Minibinder variants against a Paenibacillus Asp23/Gls24 protein

The target is an Asp23/Gls24 family envelope stress response protein from Paenibacillus, or possibly one domain of it.

Target sequence: MTLHTSIGRINITDQVISKIAGTAAKATDGIVSMTAGLVDGAVKHLSGKRMMKGIQVKISDATVSVELRIIVQHGLKIHEVCHGLQRNVREAIEQLSGLTVAAVHVRVEGLSLS

Starting minibinder, 87 residues: GEAEKQAIKEAILADFEKFLREFKKQVDAKLKKSKDPKAQRGYAGINGYMEATHHLMKQLVASATPEIVQEWANAIQAFLKRQLFAQ

The site is mostly helical. The target offers nonpolar side chains such as Val16, Ala24, Ala92 and Leu96, polar ones such as Thr13, Lys19 and Gln95, and a loop from Thr28 to Ile31. The binder meets it with its second and third helices. All structures and binding effects here are computed, and none is measured. Each mutant is compared with the template, the best design so far, beginning with the starting sequence.

Q59L replaces binder Gln59, on helix 2, which hydrogen bonds to the side chain and backbone of target Thr13 and packs against Thr13 and Val16. What Q59L does is reduce predicted binding. No reliable bound structure emerges. Leucine's side chain cannot form hydrogen bonds, which may explain the loss.

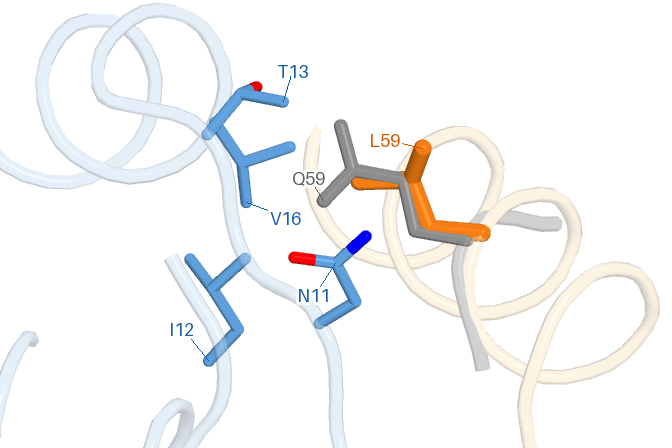
Q59L, with the old side chain in gray, the new one in orange, and target Asn11, Ile12, Thr13 and Val16 in blue. Throughout, dashed lines are the polar contacts of just the one model drawn; the text goes by what most predictions agree on, which may be fewer bonds.

R82H changes binder Arg82, on helix 3, which hydrogen bonds to target Gln95. If it is made, predicted binding is comparable. His82 has no consistent target contact, suggesting that the arginine's bond contributes little. The template keeps Arg82.

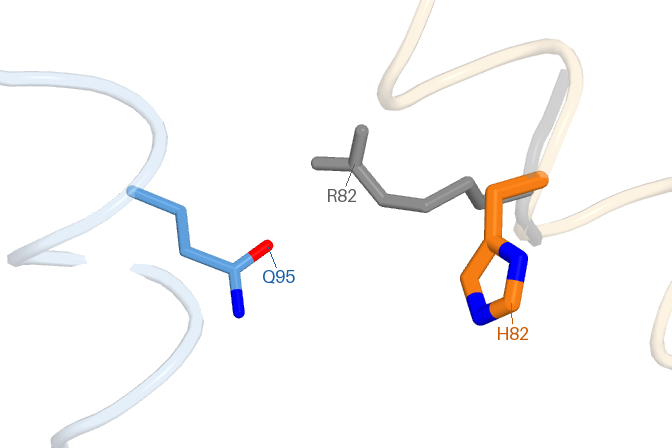
R82H beside target Gln95.

Y49F removes the hydroxyl from binder Tyr49, a helix 2 residue lying against target Thr23, Ala24, Ala92 and Leu96. Introduce it and the result is a large decline in predicted binding. The mutant cannot be placed with confidence. The hydroxyl seems to matter, though tyrosine's packing contacts do not explain why.

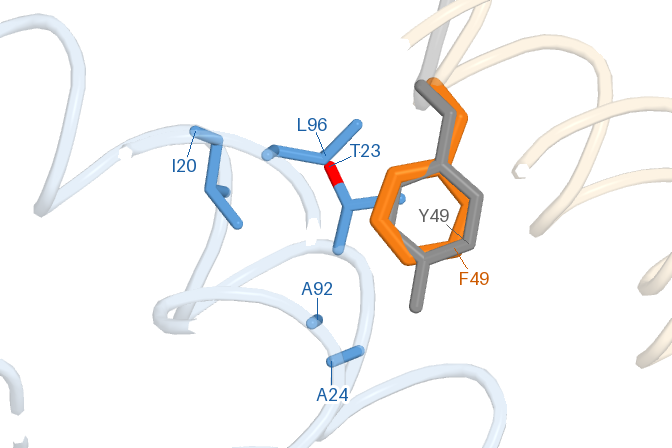
Y49F among target Ile20, Thr23, Ala24, Ala92 and Leu96.

F79I alters binder Phe79, on helix 3, whose ring rests on target Gln95 and Leu96. The modelled grip on the target loosens greatly, and the binding mode becomes uncertain. A shorter, branched side chain probably cannot cover the same surface as the flat ring.

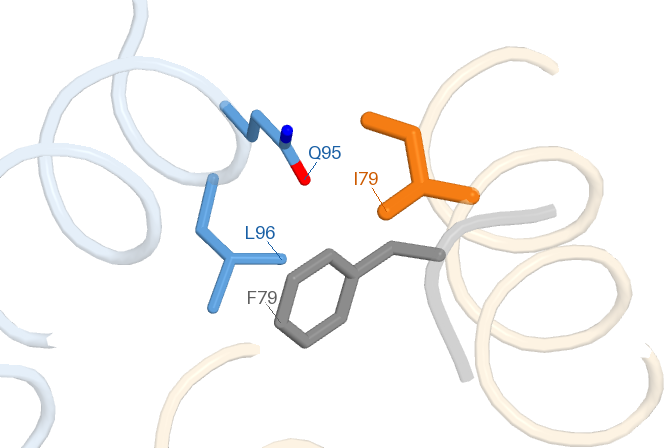
F79I beside target Gln95 and Leu96.

Q59I returns to binder Gln59, the hydrogen-bonding partner of target Thr13. Its effect is to reduce predicted binding, with no dependable pose. Isoleucine and leucine differ in shape yet both fall short, which points to the missing amide as the shared cause.

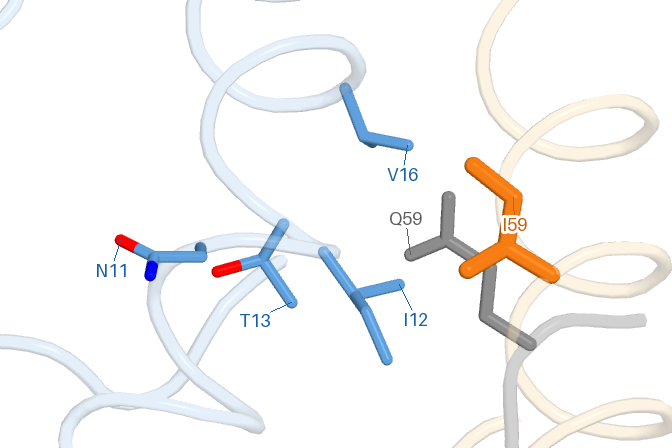
Q59I near target Asn11, Ile12, Thr13 and Val16.

F79L puts leucine in place of the binder ring that covers target Gln95 and Leu96. With this substitution, binding is expected to be far poorer. The complex is again poorly defined. Moving the branch point does not help, so hydrophobicity alone appears insufficient without phenylalanine's size or flat face.

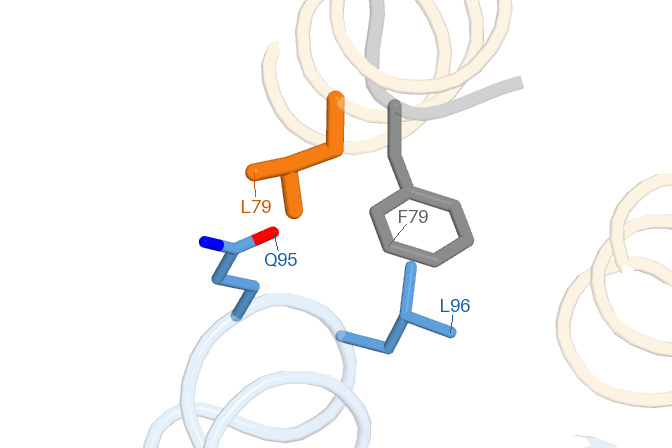
F79L beside target Gln95 and Leu96.

A52D places an acid at binder Ala52, on helix 2, which packs against target Lys19. Introduce it and predicted binding declines. No trustworthy pose is available to show a salt bridge with the lysine. A carboxylate may be too large, or too costly to strip of water, where a methyl group sits.

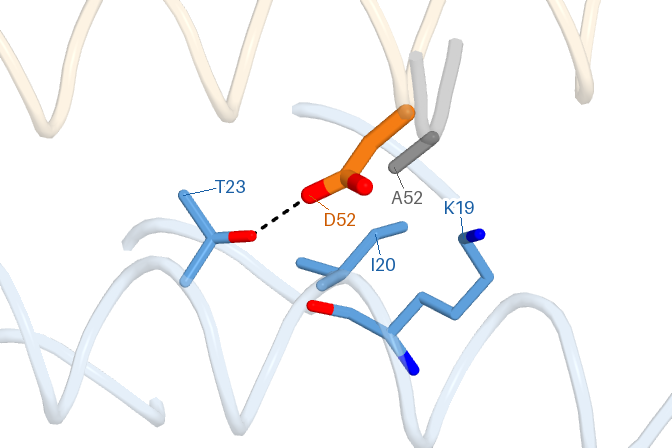
A52D near target Lys19, Ile20 and Thr23.

G48Q adds a side chain at binder Gly48, on helix 2, which only grazes target Thr23. The predicted grip loosens sharply, and the mutant has no well-defined placement. Glycine probably lets the helices approach closely, leaving too little room for glutamine.

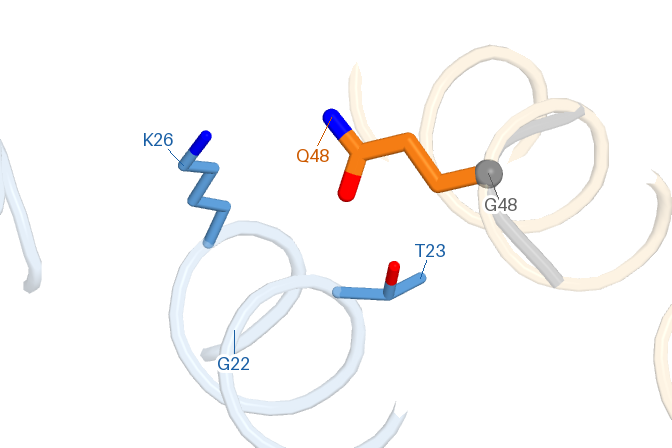
G48Q laid onto the template's pose, with target Gly22, Thr23 and Lys26.

R41K exchanges one basic residue for another at binder Arg41, on helix 2, which forms a salt bridge with target Asp29. What R41K does is boost predicted binding. Lys41 gives up that bridge, packs against target Ala27 and hydrogen bonds to the backbone of Thr28 and Ile31. Its compact ammonium group may fit among the loop's carbonyls better than arginine's broad guanidinium. The R41K mutant becomes the template.

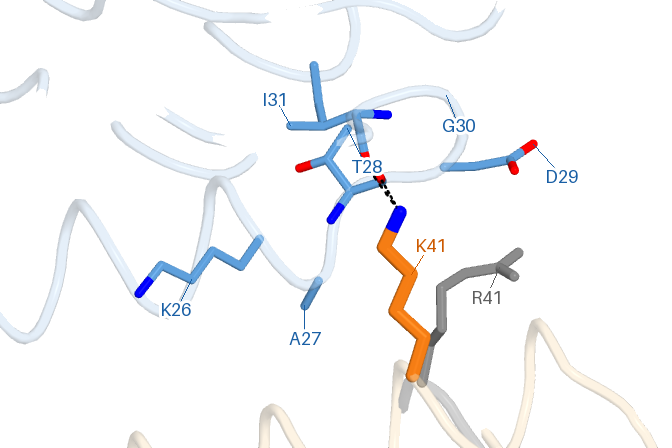
R41K beside the target stretch from Lys26 to Ile31.

S63K lengthens binder Ser63, on helix 2, which touches target Asn11 and hydrogen bonds to its backbone. If it is made, predicted binding is far poorer, and no convincing complex forms. Lysine is probably too long to reproduce the close approach of a small hydroxyl.

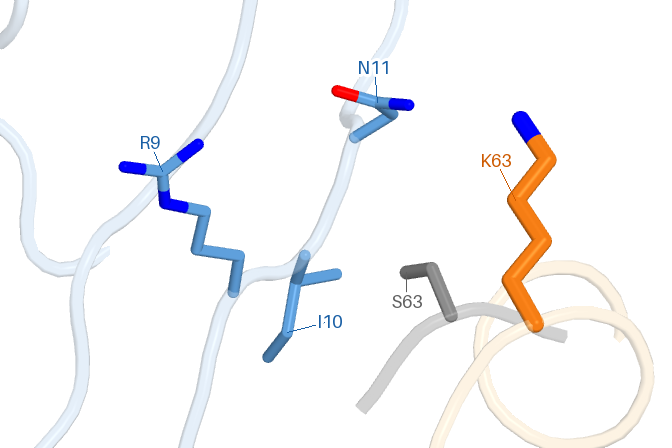
S63K near target Arg9, Ile10 and Asn11.

K38R changes binder Lys38, on helix 2, which in the template both packs against target Asp29 and forms a salt bridge with it. Introduce it and computed binding declines. Arg38 keeps the bridge but loses the packing. Elsewhere, binder Trp72 gains contact with target Gly98, while binder Ile68 loses target Ile10. Charge alone seems insufficient, although these distant shifts may also contribute.

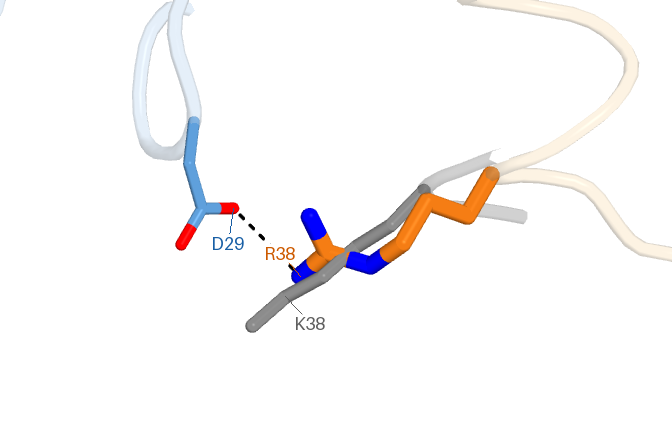
K38R beside target Asp29.

Y49T shrinks binder Tyr49, which spans target Thr23, Ala24, Ala92 and Leu96. The modelled grip loosens greatly, leaving the pose unresolved. Threonine has a hydroxyl, but presumably lacks the reach to bridge these two helical stretches of the target.

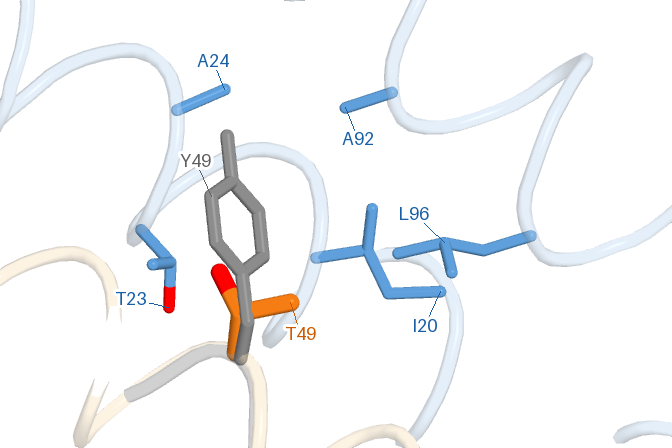
Y49T laid onto the template's pose, with target Ile20, Thr23, Ala24, Ala92 and Leu96.

Y49W offers the same target patch a larger ring in place of binder Tyr49. Its effect is to cut predicted binding steeply. The new contacts cannot be assigned reliably. With phenylalanine and threonine also far behind, the position appears to need tyrosine's particular combination of ring size and polar tip.

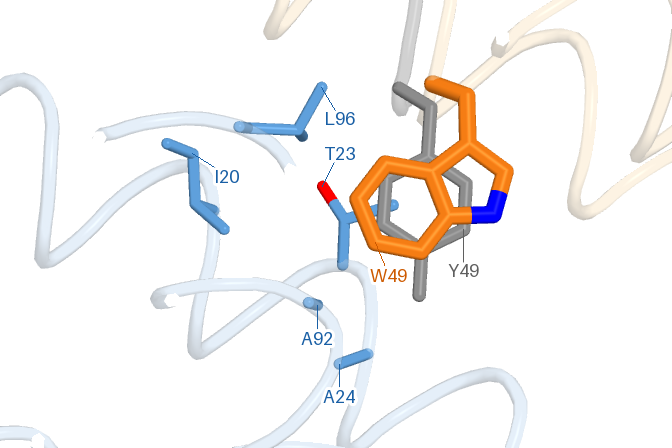
Y49W among target Ile20, Thr23, Ala24, Ala92 and Leu96.

L56F enlarges binder Leu56, on helix 2, which sits against target Ile12 and Val16. If it is made, binding is expected to be much poorer. The mutant finds no secure position, perhaps because a rigid ring crowds a space that suits leucine.

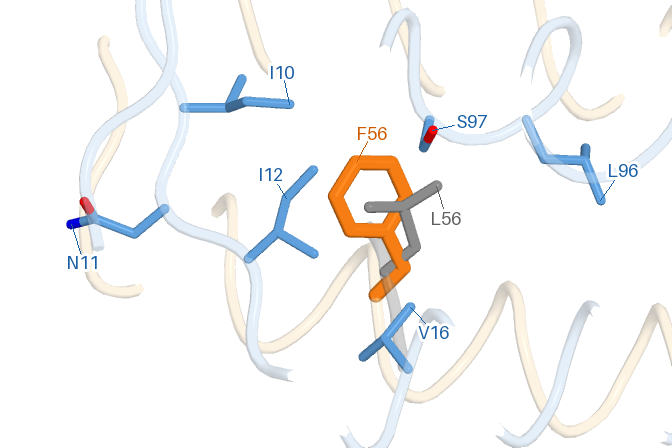
L56F with nearby target residues, including Ile12, Val16, Leu96 and Ser97.

K41E reverses the charge of binder Lys41, which contacts target Ala27 and the backbone of Thr28 and Ile31. Introduce it and the result is a large drop in predicted binding, with no credible pose. Glutamate cannot donate hydrogen bonds to backbone carbonyls, and nearby target Asp29 probably repels it.

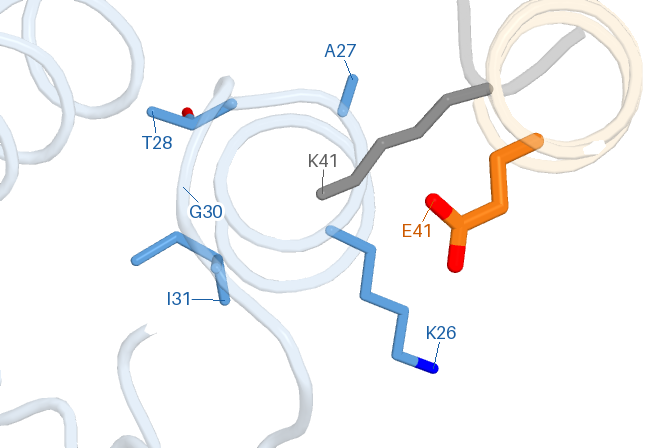
K41E near target Lys26, Ala27, Thr28, Gly30 and Ile31.

K38Q neutralizes binder Lys38, the salt-bridge partner of target Asp29. The predicted grip loosens. Gln38 still packs against Asp29, but the bridge is gone. Arginine keeps only the bridge and glutamine only the packing, so lysine may be preferred because it supplies both.

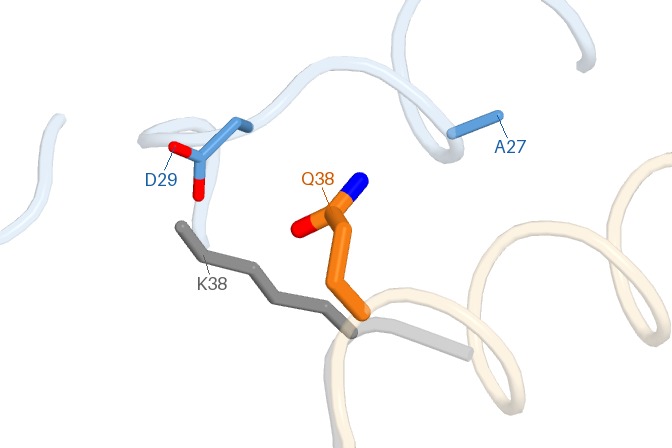
K38Q beside target Ala27 and Asp29.

T53R replaces binder Thr53, on helix 2, which leans on target Leu96. What T53R does is reduce predicted binding severely. How the mutant would sit is unclear. A long, charged side chain probably finds neither room nor a compensating partner against this nonpolar surface.

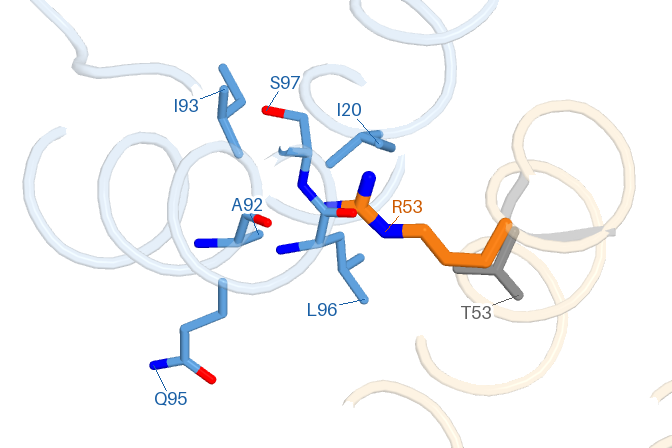
T53R laid onto the template's pose, with target residues including Ile20, Ala92, Ile93 and Leu96.

W72R replaces binder Trp72, on helix 3, which packs against target Ile10 and Ser97. If it is made, predicted binding is far better. Arg72 keeps the Ser97 contact, leaves Ile10 and hydrogen bonds to the backbone of target Gln95. Meanwhile, binder Lys41 loses its bond to target Ile31. Gln95 lies near the C-terminal end of a helix, where exposed carbonyls tend to welcome a positive donor, and this may account for the gain. W72R is carried forward.

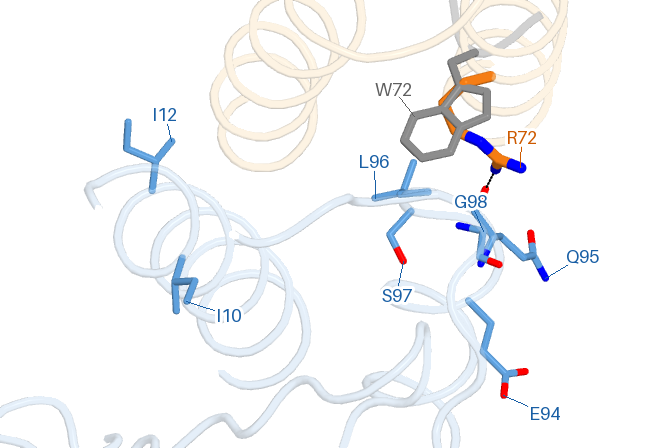
W72R with target Ile10, Ile12 and the stretch from Glu94 to Gly98.

The best design overall is R41K/W72R, which has a confidently modelled interface and is predicted to bind far better than the start.

Final sequence: GEAEKQAIKEAILADFEKFLREFKKQVDAKLKKSKDPKAQKGYAGINGYMEATHHLMKQLVASATPEIVQERANAIQAFLKRQLFAQ

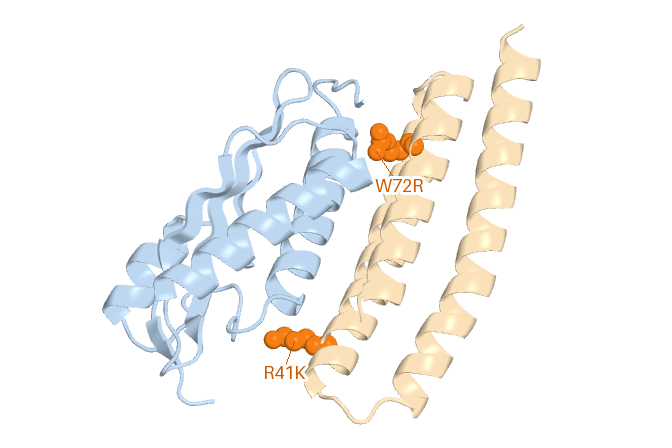
The final complex, with the target in pale blue, the binder in pale orange and the R41K/W72R side chains as orange spheres.

The predictions favor a binder with a closely fitted, largely nonpolar center. Binder Tyr49 spans target Thr23, Ala24, Ala92 and Leu96, and none of its tested replacements comes close. Binder Phe79 covers target Ala92, Gln95 and Leu96, where its ring is preferred to aliphatic side chains, whereas binder Leu56, against target Val16 and Ser97, is preferred to phenylalanine. Binder Thr53 and Ile76 complete the packing around target Leu96, though position 76 is untested.

Around that center, the predictions favor specific polar side chains on the binder: lysine at 38 for target Asp29, lysine at 41 for the loop backbone, glutamine at 59 for Thr13, and arginine at 72 for the Gln95 backbone. Binder position 82 appears more forgiving, accepting histidine about as well as arginine. The changes they disfavor are long or charged replacements for the binder's small Gly48, Ala52, Thr53 and Ser63, an acid at 41, arginine or glutamine at 38, and nonpolar side chains at 59.